# Reading an antibody interface with quinol monooxygenase YgiN

The target is quinol monooxygenase YgiN from Rhodobacterales, possibly one domain of it.

Target sequence: MLIVTGIVEVNPDNLGPARAAAIKMMEETRKEAGCQVYEFSQLVEAPHRFRVYEEWDDAAALQAHGQTAHMAAFREALEDIGVISRAIEAIESGARKPL

Starting Fv, numbered sequentially along each chain (H: heavy, L: light; unprefixed residues are the target's): VH: EVQLLESGGGLVQPGGSLRLSCAASGFTNNYYIMSWVRQAPGKGLEWVSAIVVRDGETYYADSVKGRFTISRDNSKNTLYLQMNSLRAEDTAVYYCAKQNFLSRTLDFWGQGTLVTVSS VL: DIVMTQSPDSLAVSLGERATINCKSSQSLFYGWDFGNDAAWYQQKPGQPPKLLIYWVKKRASGVPDRFSGSGSGTDFTLTISSLQAEDVAVYYCQQDYNNKLTFGQGTKVEIK

Folding the sequences together gives this model.
């Protein structure tokens, strides 16, 4: 299983469009085969910084995700919104341990 | 309108130094990367170096690392490439280009300046 | 580092016919974000600087005619000119970004047959 997580910082003047784009991206991505979790969260102290958290069955599911029409639409929206910074990583997960 | 104008090219001997400049104008924000790309006569494109405008982080191709230094003067909106220990294989047209921070592609290019390294 | 290999090195195509250029990267980039396998294509006409044609594999840059299209995934990418025009005589380069370093293919020269 793959975990994808990190911070994307958007132009703070465009938070409305950014939230709308993120909502649509979450709605469409959750319909994909092999998507277990797909979430955007705004940081409390800096609402223009979005935490993404994703869980994918395998690399094939993640690769197919990158080729979807909603990914293309999201990238176009991000061009208009403006991305200031990004720091995102993929993690190959080990066994889960309940706490 | 984005405009990029390179200068500082010329003839230099092996082992010599040269500083290229790129005057940049027409940018509306600082969310981009400036890059140098070179093209030897009759050859393909080779990326040389980049600087992230907002934070000043720099990157170099292995072929120039330790010999070339990219820098930028924010007050003049000018990009520089200091080239030291020049070699015959550094002979090329040097392009200044704006790199899109999101897509990482080079969407604006200057006309280039020729550097010839020859004895 | 990534090596990008184009094929063919040169291509002669009759006006109005299809031209196809392939680009292969030495490894598939592992992405967990919206910046997946990002192939880009550039056109360089004689005596001019390069011009961006296609980015994000298949998105046309502003002002690029519909006859240009991109496709591919993983390590294999393709630029197609559906109906070659005289003004399309140029050298075409593919490009990827990895670890903040850009890599170009060696170029493909397209000529009229």
């Amino acid at each position: 299983m793959l975990i994808v997580t990190g911070i994307v910082e958007v132009n703070p003047d465009n938070l409305g469009p950014a939230r709308a784009a993120a909502i649509k991206m979450m709605e469409e991505t959750r319909k994909e085969a092999g998507c277990q979790v797909y979430e955007f969260s705004q940081l409390v102290e800096a609402p223009h910084r979005f935490r993404v958290y994703e869980e994918w069955d395998d690399a094939a599911a993640l690769q197919a995700h990158g080729q979807t029409a909603h990914m293309a639409a999201f990238r176009e929206a991000l061009e208009d919104i403006g991305v200031i910074s990004r720091a995102i990583e993929a993690i190959e997960s080990g066994a889960r341990k309940p706490l | 309108e984005v405009q990029l104008l390179e200068s500082g090219g010329g003839l230099v001997q092996p082992g010599g130094s040269l500083r290229l400049s790129c005057a940049a104008s027409g940018f509306t924000n600082n969310y981009y990367i400036m890059s140098w790309v070179r093209q030897a006569p009759g050859k393909g494109l080779e990326w040389v170096s980049a600087i992230v405008v907002r934070d000043g982080e720099t990157y170099y191709a292995d072929s120039v690392k330790g010999r070339f230094t990219i820098s930028r003067d924010n007050s003049k909106n000018t990009l520089y490439l200091q080239m030291n220990s020049l070699r015959a294989e550094d002979t090329a047209v040097y392009y200044c280009a704006k790199q899109n921070f999101l897509s990482r592609t080079l969407d604006f290019w200057g006309q280039g300046t020729l550097v010839t390294v020859s004895s | 580092d990534i090596v990008m290999t184009q094929s063919p090195d040169s291509l002669a195509v009759s006006l109005g016919e299809r031209a196809t250029i392939n680009c292969k990267s030495s490894q598939s980039l592992f992405y967990g974000w919206d910046f997946g396998n990002d192939a880009a294509w550039y056109q360089q006409k004689p005596g001019q600087p390069p011009k961006l044609l296609i980015y994000w594999v298949k998105k046309r840059a502003s002002g690029v005619p519909d006859r240009f299209s991109g496709s591919g995934s993983g390590t294999d990418f393709t630029l197609t000119i559906s109906s070659l025009q005289a003004e399309d005589v140029a050298v075409y380069y593919c490009q990827q970004d990895y670890n903040n370093k850009l890599t170009f293919g060696q170029g493909t020269k397209v000529e009229i047959k």

Every structure and binding outcome here is a computed prediction, with no experiment behind it.

## The Ile84 strand and CDR-L1

The first variant is H:R54L + L:G36K + L:N37Y. H:Arg54 rests on Ile84, L:Gly36 grazes Arg75, and L:Asn37 has no stable partner. If you make these substitutions, predicted binding drops sharply. No convincing complex emerges, so contacts cannot identify the cause, and the starting design remains the reference.

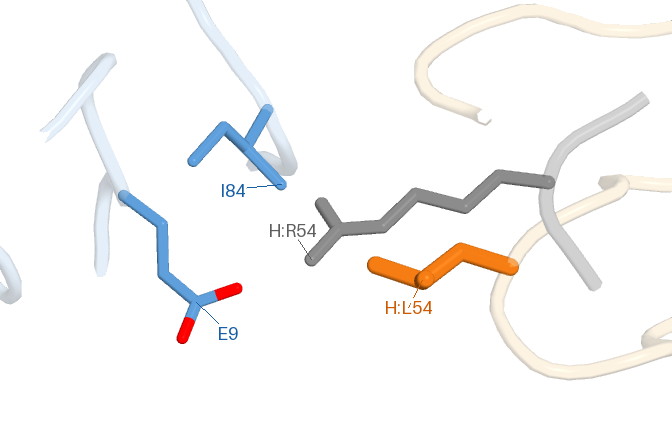
H:R54L near Glu9 and Ile84, with the old side chain gray, the new one orange and target residues blue. These views use one predicted model apiece and draw its polar contacts as dashes; the text follows the consensus of the predictions, so the two can differ.

Next comes H:F101W + L:Y31S + L:W33I. H:Phe101 lies against Ile84 and Ser85, L:Tyr31 brushes Leu62, and L:Trp33 fills a hydrophobic patch of Val8, Phe40, Val52, Phe74 and Ile88. In this binder, the combination boosts predicted binding and becomes the reference. H:Trp101 hydrogen-bonds to the Ile84 backbone, and the backbones of H:Trp101 and H:Leu102 bond to Arg86. L:Ile33 meets Leu62, while L:Ser31 sits free. A better grip on the strand may explain the gain, though no substitution can be credited alone.

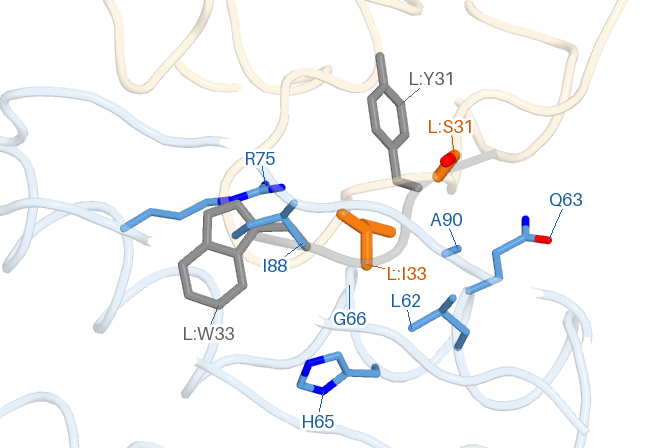
L:W33I and L:Y31S, with target residues including Leu62, His65, Arg75 and Ile88.

## CDR-H1 and the helical face

H:Y31M + L:Y55S replaces two tyrosines: H:Tyr31 touches Ile84, and framework residue L:Tyr55 leans on and hydrogen-bonds to Glu79. This variant is one to drop, with much weaker predicted binding. The pose shifts, H:Met31 meets Asn11 and Gly82, and H:Arg54 loses the reference's salt bridge to Glu9. L:Ser55 contacts nothing steadily, probably being too short to reach Glu79.

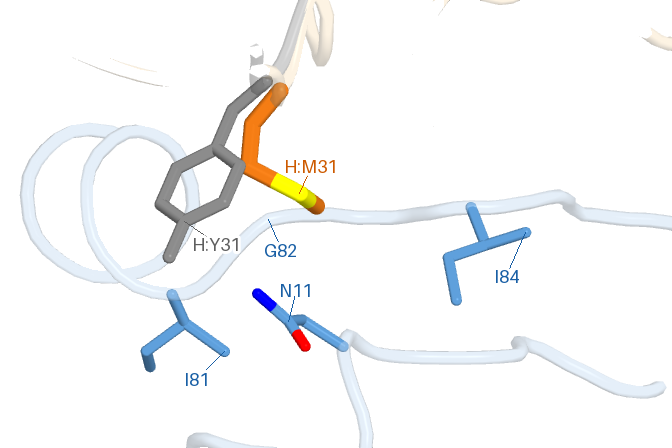
H:Y31M near Asn11, Gly82 and Ile84, with the old binder overlaid on the new pose.

H:Y31L + L:D34S again changes the tyrosine on Ile84, along with an aspartate that hydrogen-bonds to His65 and touches Met71, close to the similarly charged Glu54. Versus the reference, it is predicted to bind worse. H:Leu31 keeps Ile84, but L:Ser34 only skims Arg75 and Arg86, and the H:Trp101 backbone bond to Arg86 disappears. The aspartate's contacts may be worth more than its repulsion costs.

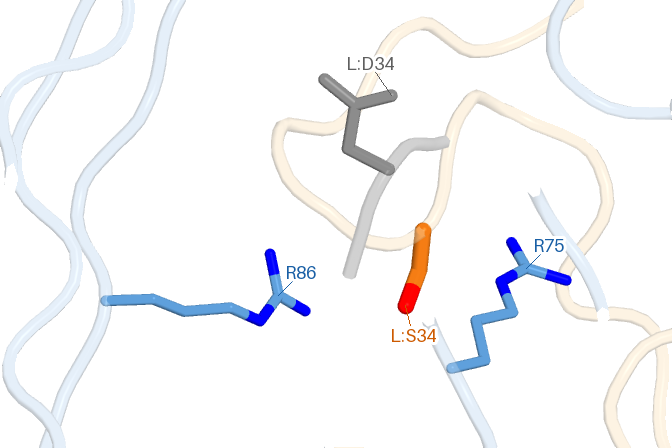
L:D34S near Arg75 and Arg86, with the old binder overlaid on the new pose.

In L:S31W + L:K59R + L:D97Y, only L:Lys59 starts with a steady contact, a salt bridge to Glu76. Make these substitutions and predicted binding goes down. L:Trp31 reaches Leu2 and Ala90, L:Arg59 touches Glu76 but bridges to Glu79, and L:Tyr97 finds no partner. The added contacts leave the decline unexplained.

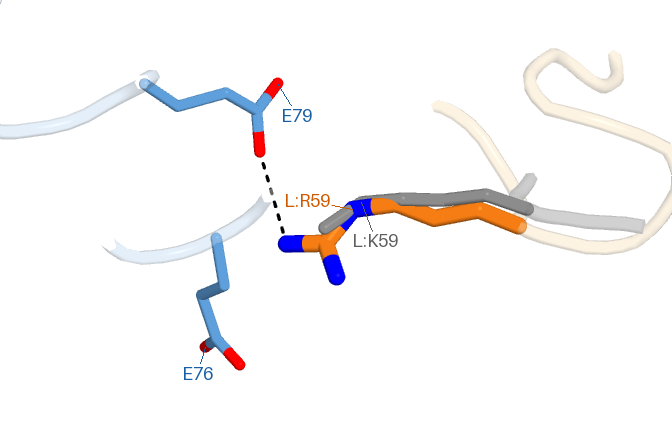
L:K59R beside Glu76 and Glu79.

L:F30R + L:D34N changes a phenylalanine that grazes Leu2 and the aspartate at His65 and Met71. The pair greatly reduces predicted binding. L:Arg30 is unengaged, L:Asn34 makes only glancing contacts, and the H:Trp101 backbone bond to Arg86 goes again. As with serine, removing the charge near Glu54 accompanies a looser interface, suggesting that aspartate helps position this loop.

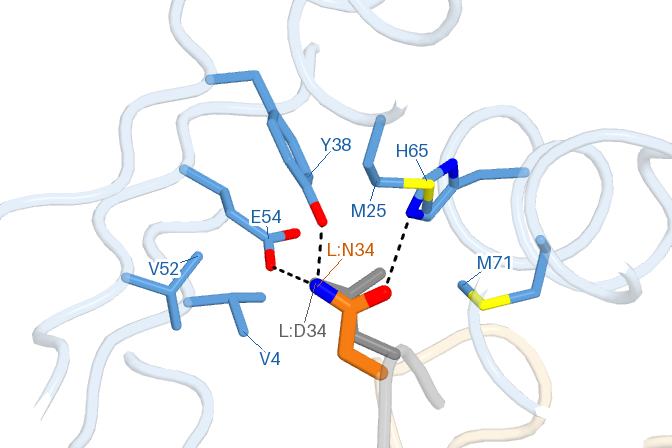
L:D34N among target residues including Tyr38, Glu54, His65 and Met71.

## CDR-H3 and Arg86

H:Y31W + H:L102V alters the tyrosine on Ile84 and a leucine that nestles against Leu78, Glu79 and Val83 while bonding to Arg86 through its backbone. This variant is a drop, predicted to bind far worse. The model settles on no reliable arrangement. Valine's shorter reach or tryptophan's bulk could be responsible, but there are no contacts to check.

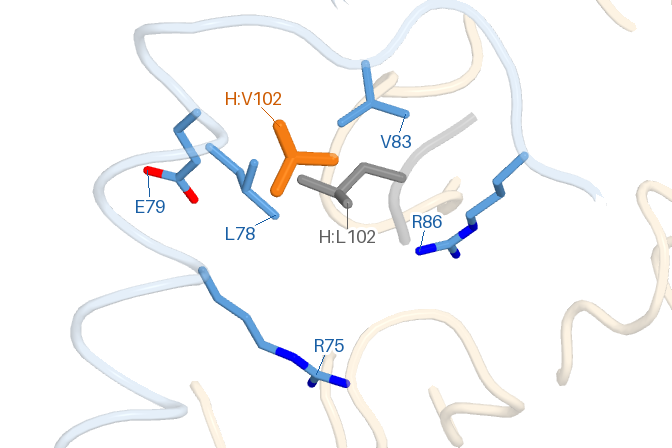
H:L102V near Leu78, Glu79, Val83 and Arg86.

H:W101Q + L:W56Q replaces the tryptophan lying along Ile84 to Arg86 and another covering Arg75 and Glu79. Against the reference, predicted binding is weaker. H:Gln101 preserves the hydrogen bonds to the strand, though not the packing against Arg86, while L:Gln56 scarcely reaches Arg75. Losing a broad aromatic face over the helix is a plausible cause.

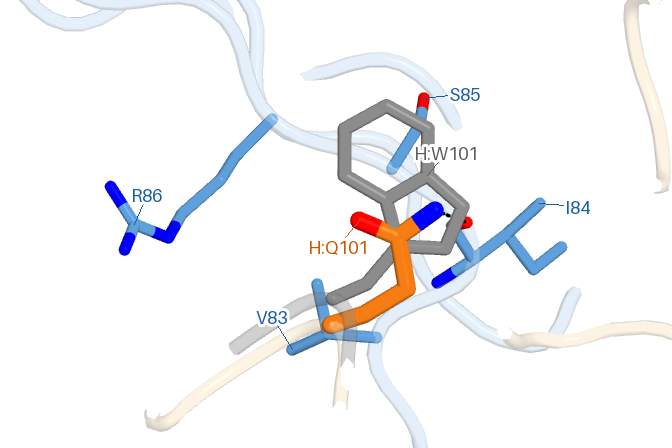
H:W101Q along Val83, Ile84, Ser85 and Arg86.

H:R104Q + L:S31I takes an arginine pressed against Arg86, despite their like charges, and a serine with no lasting contact. If you make both, predicted binding stays about level, and the reference is unchanged. H:Gln104 still touches Arg86, and L:Ile31 stays free. L:Asp97 gains a salt bridge to Arg86 while H:Leu102 loses its backbone bond there, so the effects may cancel.

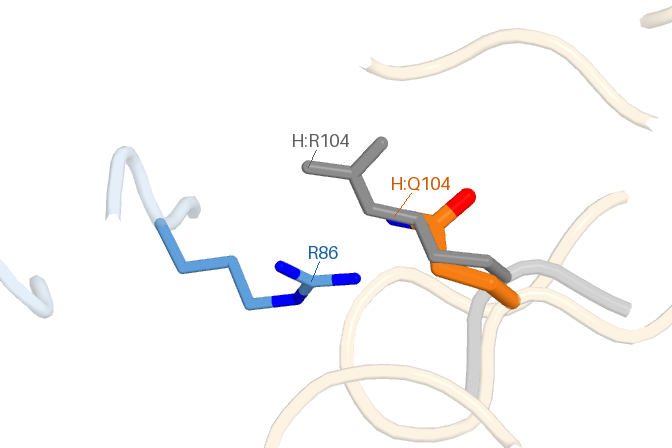
H:R104Q beside Arg86.

## Glu79 and the heavy-chain loops

L:Y55D + L:D97A changes the tyrosine bonded to Glu79 and an aspartate with no steady partner in the reference. In this binder, the pair strongly reduces predicted binding. Neither new residue engages the target, the pose moves, and the H:Arg54 bridge to Glu9 breaks. Aspartate probably suits position L:55 poorly, being short and sharing the charge of Glu79.

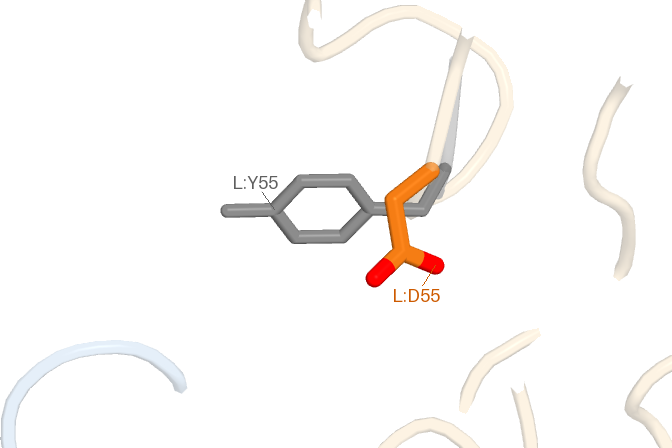
L:Y55D, with the old binder overlaid on the new pose and no target residue close enough to draw.

H:R54V + L:Y55R replaces the arginine that bridges to Glu9 and touches Ile84, plus the same tyrosine at Glu79. This variant is a drop, with far weaker predicted binding. L:Arg55 does form a salt bridge to Glu79, but H:Val54 loses Glu9 and only brushes Ile84, and H:Trp101 loses its bond to the Ile84 backbone. The new charge pair apparently cannot repay those losses.

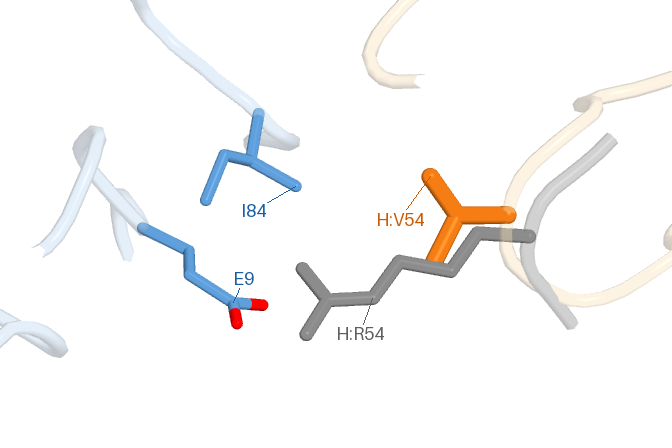
H:R54V near Glu9 and Ile84.

H:Y31K + H:W101G removes two aromatics from Ile84, including the tryptophan that hydrogen-bonds along the strand. Versus the reference, it is predicted to bind better, and it takes over that role. H:Lys31 touches Asn11 and Ile84, while H:Gly101 merely skims the strand. CDR-H2 gains contacts: H:Val52 meets Ser85, and H:Arg54 hydrogen-bonds to His48. Less bulk may let this loop settle closer, although the substitutions' separate contributions are unknown.

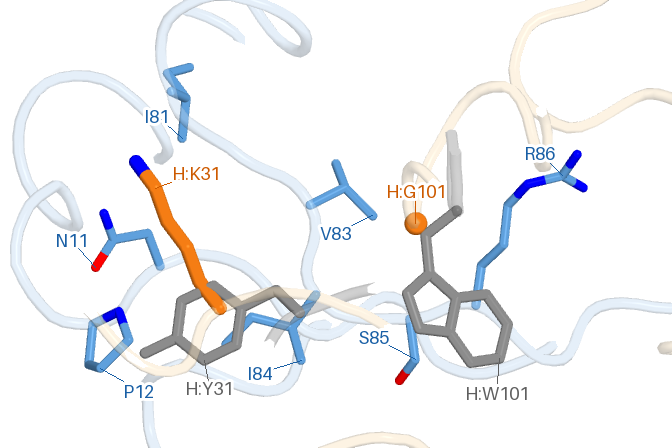
H:W101G and H:Y31K, with target residues including Asn11, Ile84, Ser85 and Arg86.

## Around Arg86 and the hydrophobic patch

Now take H:I33Y + H:R104D + L:N100Q. H:Ile33 grazes Ile84, H:Arg104 lies against Arg86 and bonds to its backbone, and L:Asn100 just reaches Arg86. If you make all three, predicted binding falls steeply. Yet H:Asp104 forms a salt bridge to Arg86, H:Tyr33 meets Ser85, and L:Gln100 bonds to the Arg86 backbone. L:Asp34 trades its Phe74 contact for Tyr38, but the contacts do not explain so large a loss.

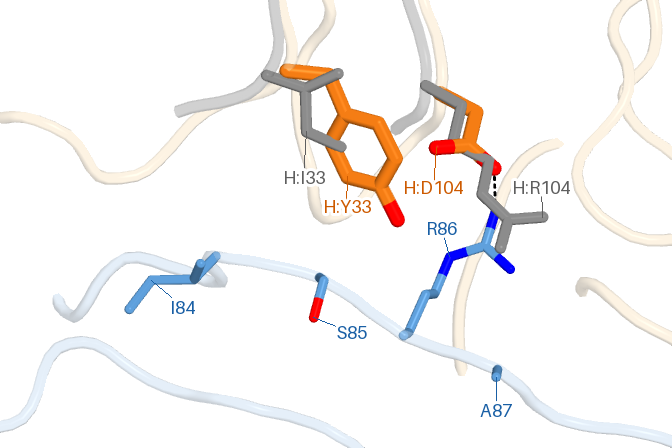
H:R104D and H:I33Y along Ile84, Ser85, Arg86 and Ala87.

H:G101L + L:F35Y changes the glycine skimming the strand and a phenylalanine seated against Val8, Phe40, Leu78, Arg86 and Ile88, much of the patch L:Trp33 originally occupied. The pair sharply reduces predicted binding. The pose shifts: L:Tyr35 moves to Val4, Leu62 and Ile88, H:Leu101 touches Ile84, and the Asn11, Ser85 and His48 contacts gained earlier vanish. A hydroxyl may be unwelcome in that greasy patch, and leucine may crowd the strand.

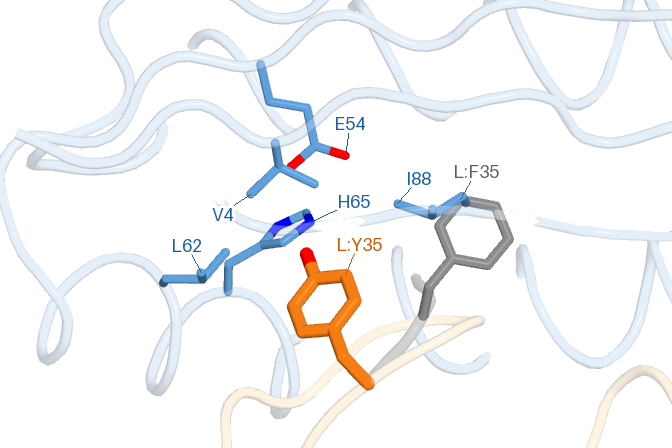
L:F35Y near Val4, Leu62, His65 and Ile88, with the old binder overlaid on the new pose.

## CDR-H2 and its neighboring loops

H:R54G + H:L102F replaces the arginine holding Glu9, His48 and Ile84, and the leucine against Leu78 and Val83. This variant is a drop, predicted to bind worse. H:Phe102 keeps the leucine's contacts and adds Arg75, whereas H:Gly54 touches nothing steadily. H:Lys31 takes over the Glu9 bridge, but H:Asp55 loses its bridge to Arg49. A loosened CDR-H2 seems the likelier cause.

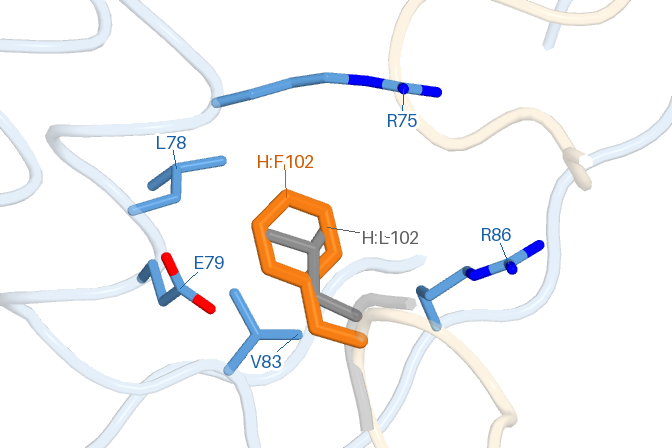
H:L102F near Arg75, Leu78, Val83 and Arg86.

H:V52I + H:G101P + H:L102M changes the valine on Ser85, the glycine beside the strand and the leucine on Leu78 and Val83. Versus the reference, predicted binding is far worse. H:Met102 retains those contacts and adds Arg75, and H:Pro101 touches Ile84, but H:Ile52 loses Ser85. H:Arg54 gives up its His48 bond and approaches the like-charged Arg49. Proline's rigidity or isoleucine's extra bulk could disturb how these loops fit together.

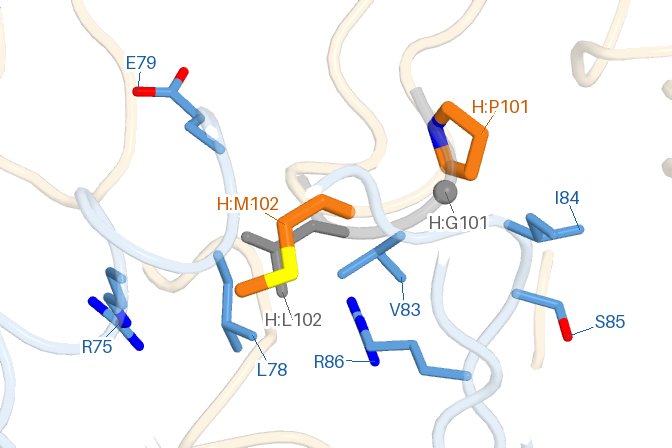
H:L102M and H:G101P, with target residues including Arg75, Leu78, Val83 and Ile84.

In H:D55N + L:G36N + L:D97L, H:Asp55 bridges to Arg49 while sitting near Glu9, L:Gly36 bonds to Arg86 through its backbone, and L:Asp97 now bridges to Arg86. Make these substitutions and predicted binding drops heavily. L:Asn36 hydrogen-bonds to Arg86, but H:Asn55 and L:Leu97 disengage and the pose shifts. Losing the acidic partners of both arginines is a likely reason.

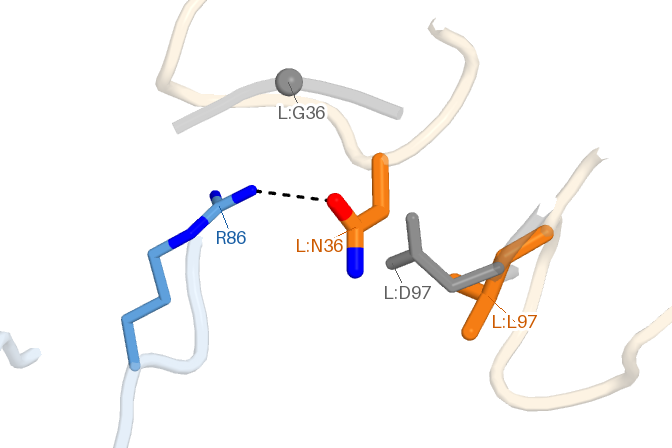
L:G36N and L:D97L near Arg86.

H:R54Q + L:D97E changes the arginine at Glu9, His48 and Ile84, and lengthens the acid paired with Arg86. In this binder, it greatly reduces predicted binding. L:Glu97 keeps its bridge, but H:Gln54 retains only Ile84. The H:Asp55 bridge to Arg49 and the L:Ile33 backbone bond to Arg75 also go. Neutral glutamine probably cannot anchor CDR-H2 as arginine does.

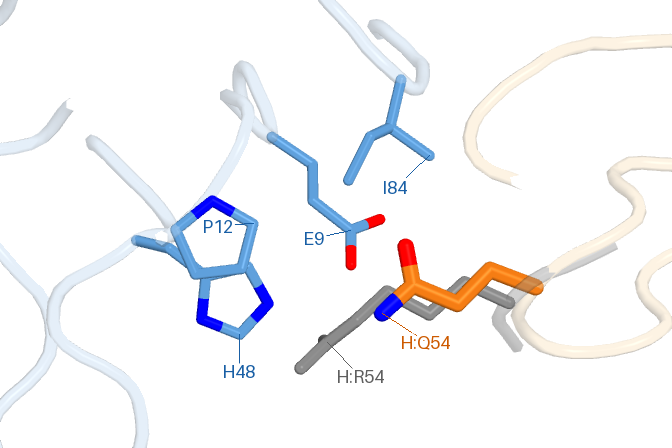
H:R54Q near Glu9, Pro12, His48 and Ile84.

## What the predictions favor

The best design carries H:Y31K + H:F101G + L:Y31S + L:W33I relative to the start, and is predicted to bind far better, with a confidently modelled interface.

Final sequence: VH: EVQLLESGGGLVQPGGSLRLSCAASGFTNNKYIMSWVRQAPGKGLEWVSAIVVRDGETYYADSVKGRFTISRDNSKNTLYLQMNSLRAEDTAVYYCAKQNGLSRTLDFWGQGTLVTVSS VL: DIVMTQSPDSLAVSLGERATINCKSSQSLFSGIDFGNDAAWYQQKPGQPPKLLIYWVKKRASGVPDRFSGSGSGTDFTLTISSLQAEDVAVYYCQQDYNNKLTFGQGTKVEIK

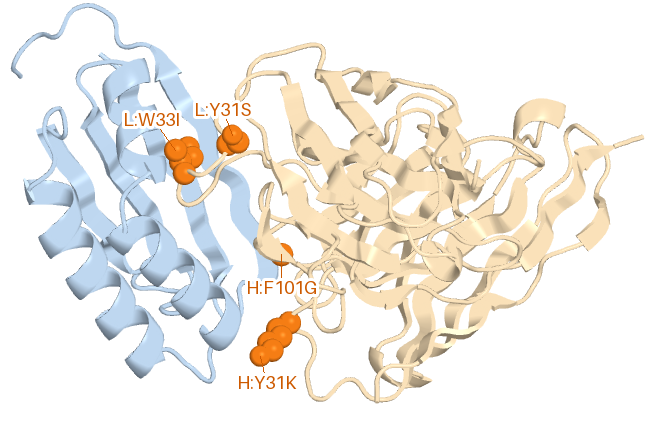
The final complex, with the target pale blue, the binder pale orange and side chains that differ from the start as orange spheres.

Because substitutions always came in groups, these preferences are inferences. The predictions favor a nonpolar aromatic, L:Phe35, in the patch around Val8, Phe40 and Ile88, with L:Phe30 and L:Ile33 covering Leu62 and H:Leu102 against Leu78 and Val83. The helix suits aromatics L:Tyr55 and L:Trp56 over Glu79 and Arg75, flanked by complementary charges: L:Asp38 for Arg75 and L:Lys59 for Glu76 and Glu79.

Along the strand, they favor lysine at H:31 together with glycine at H:101, and small H:Val52 against Ser85. Arg86 takes backbone hydrogen bonds from H:Leu102, L:Phe35 and L:Gly36, plus a salt bridge from L:Asp97. CDR-H2 does best with H:Arg54 facing Glu9 and His48, and H:Asp55 facing Arg49.

Avoid replacing H:Arg54, L:Tyr55 or L:Asp34, since every variant that does so is predicted to bind worse. Be wary, too, of fixing like-charge neighbors by eye: variants that relieve them at L:34, H:55 or H:104 bring no predicted gain.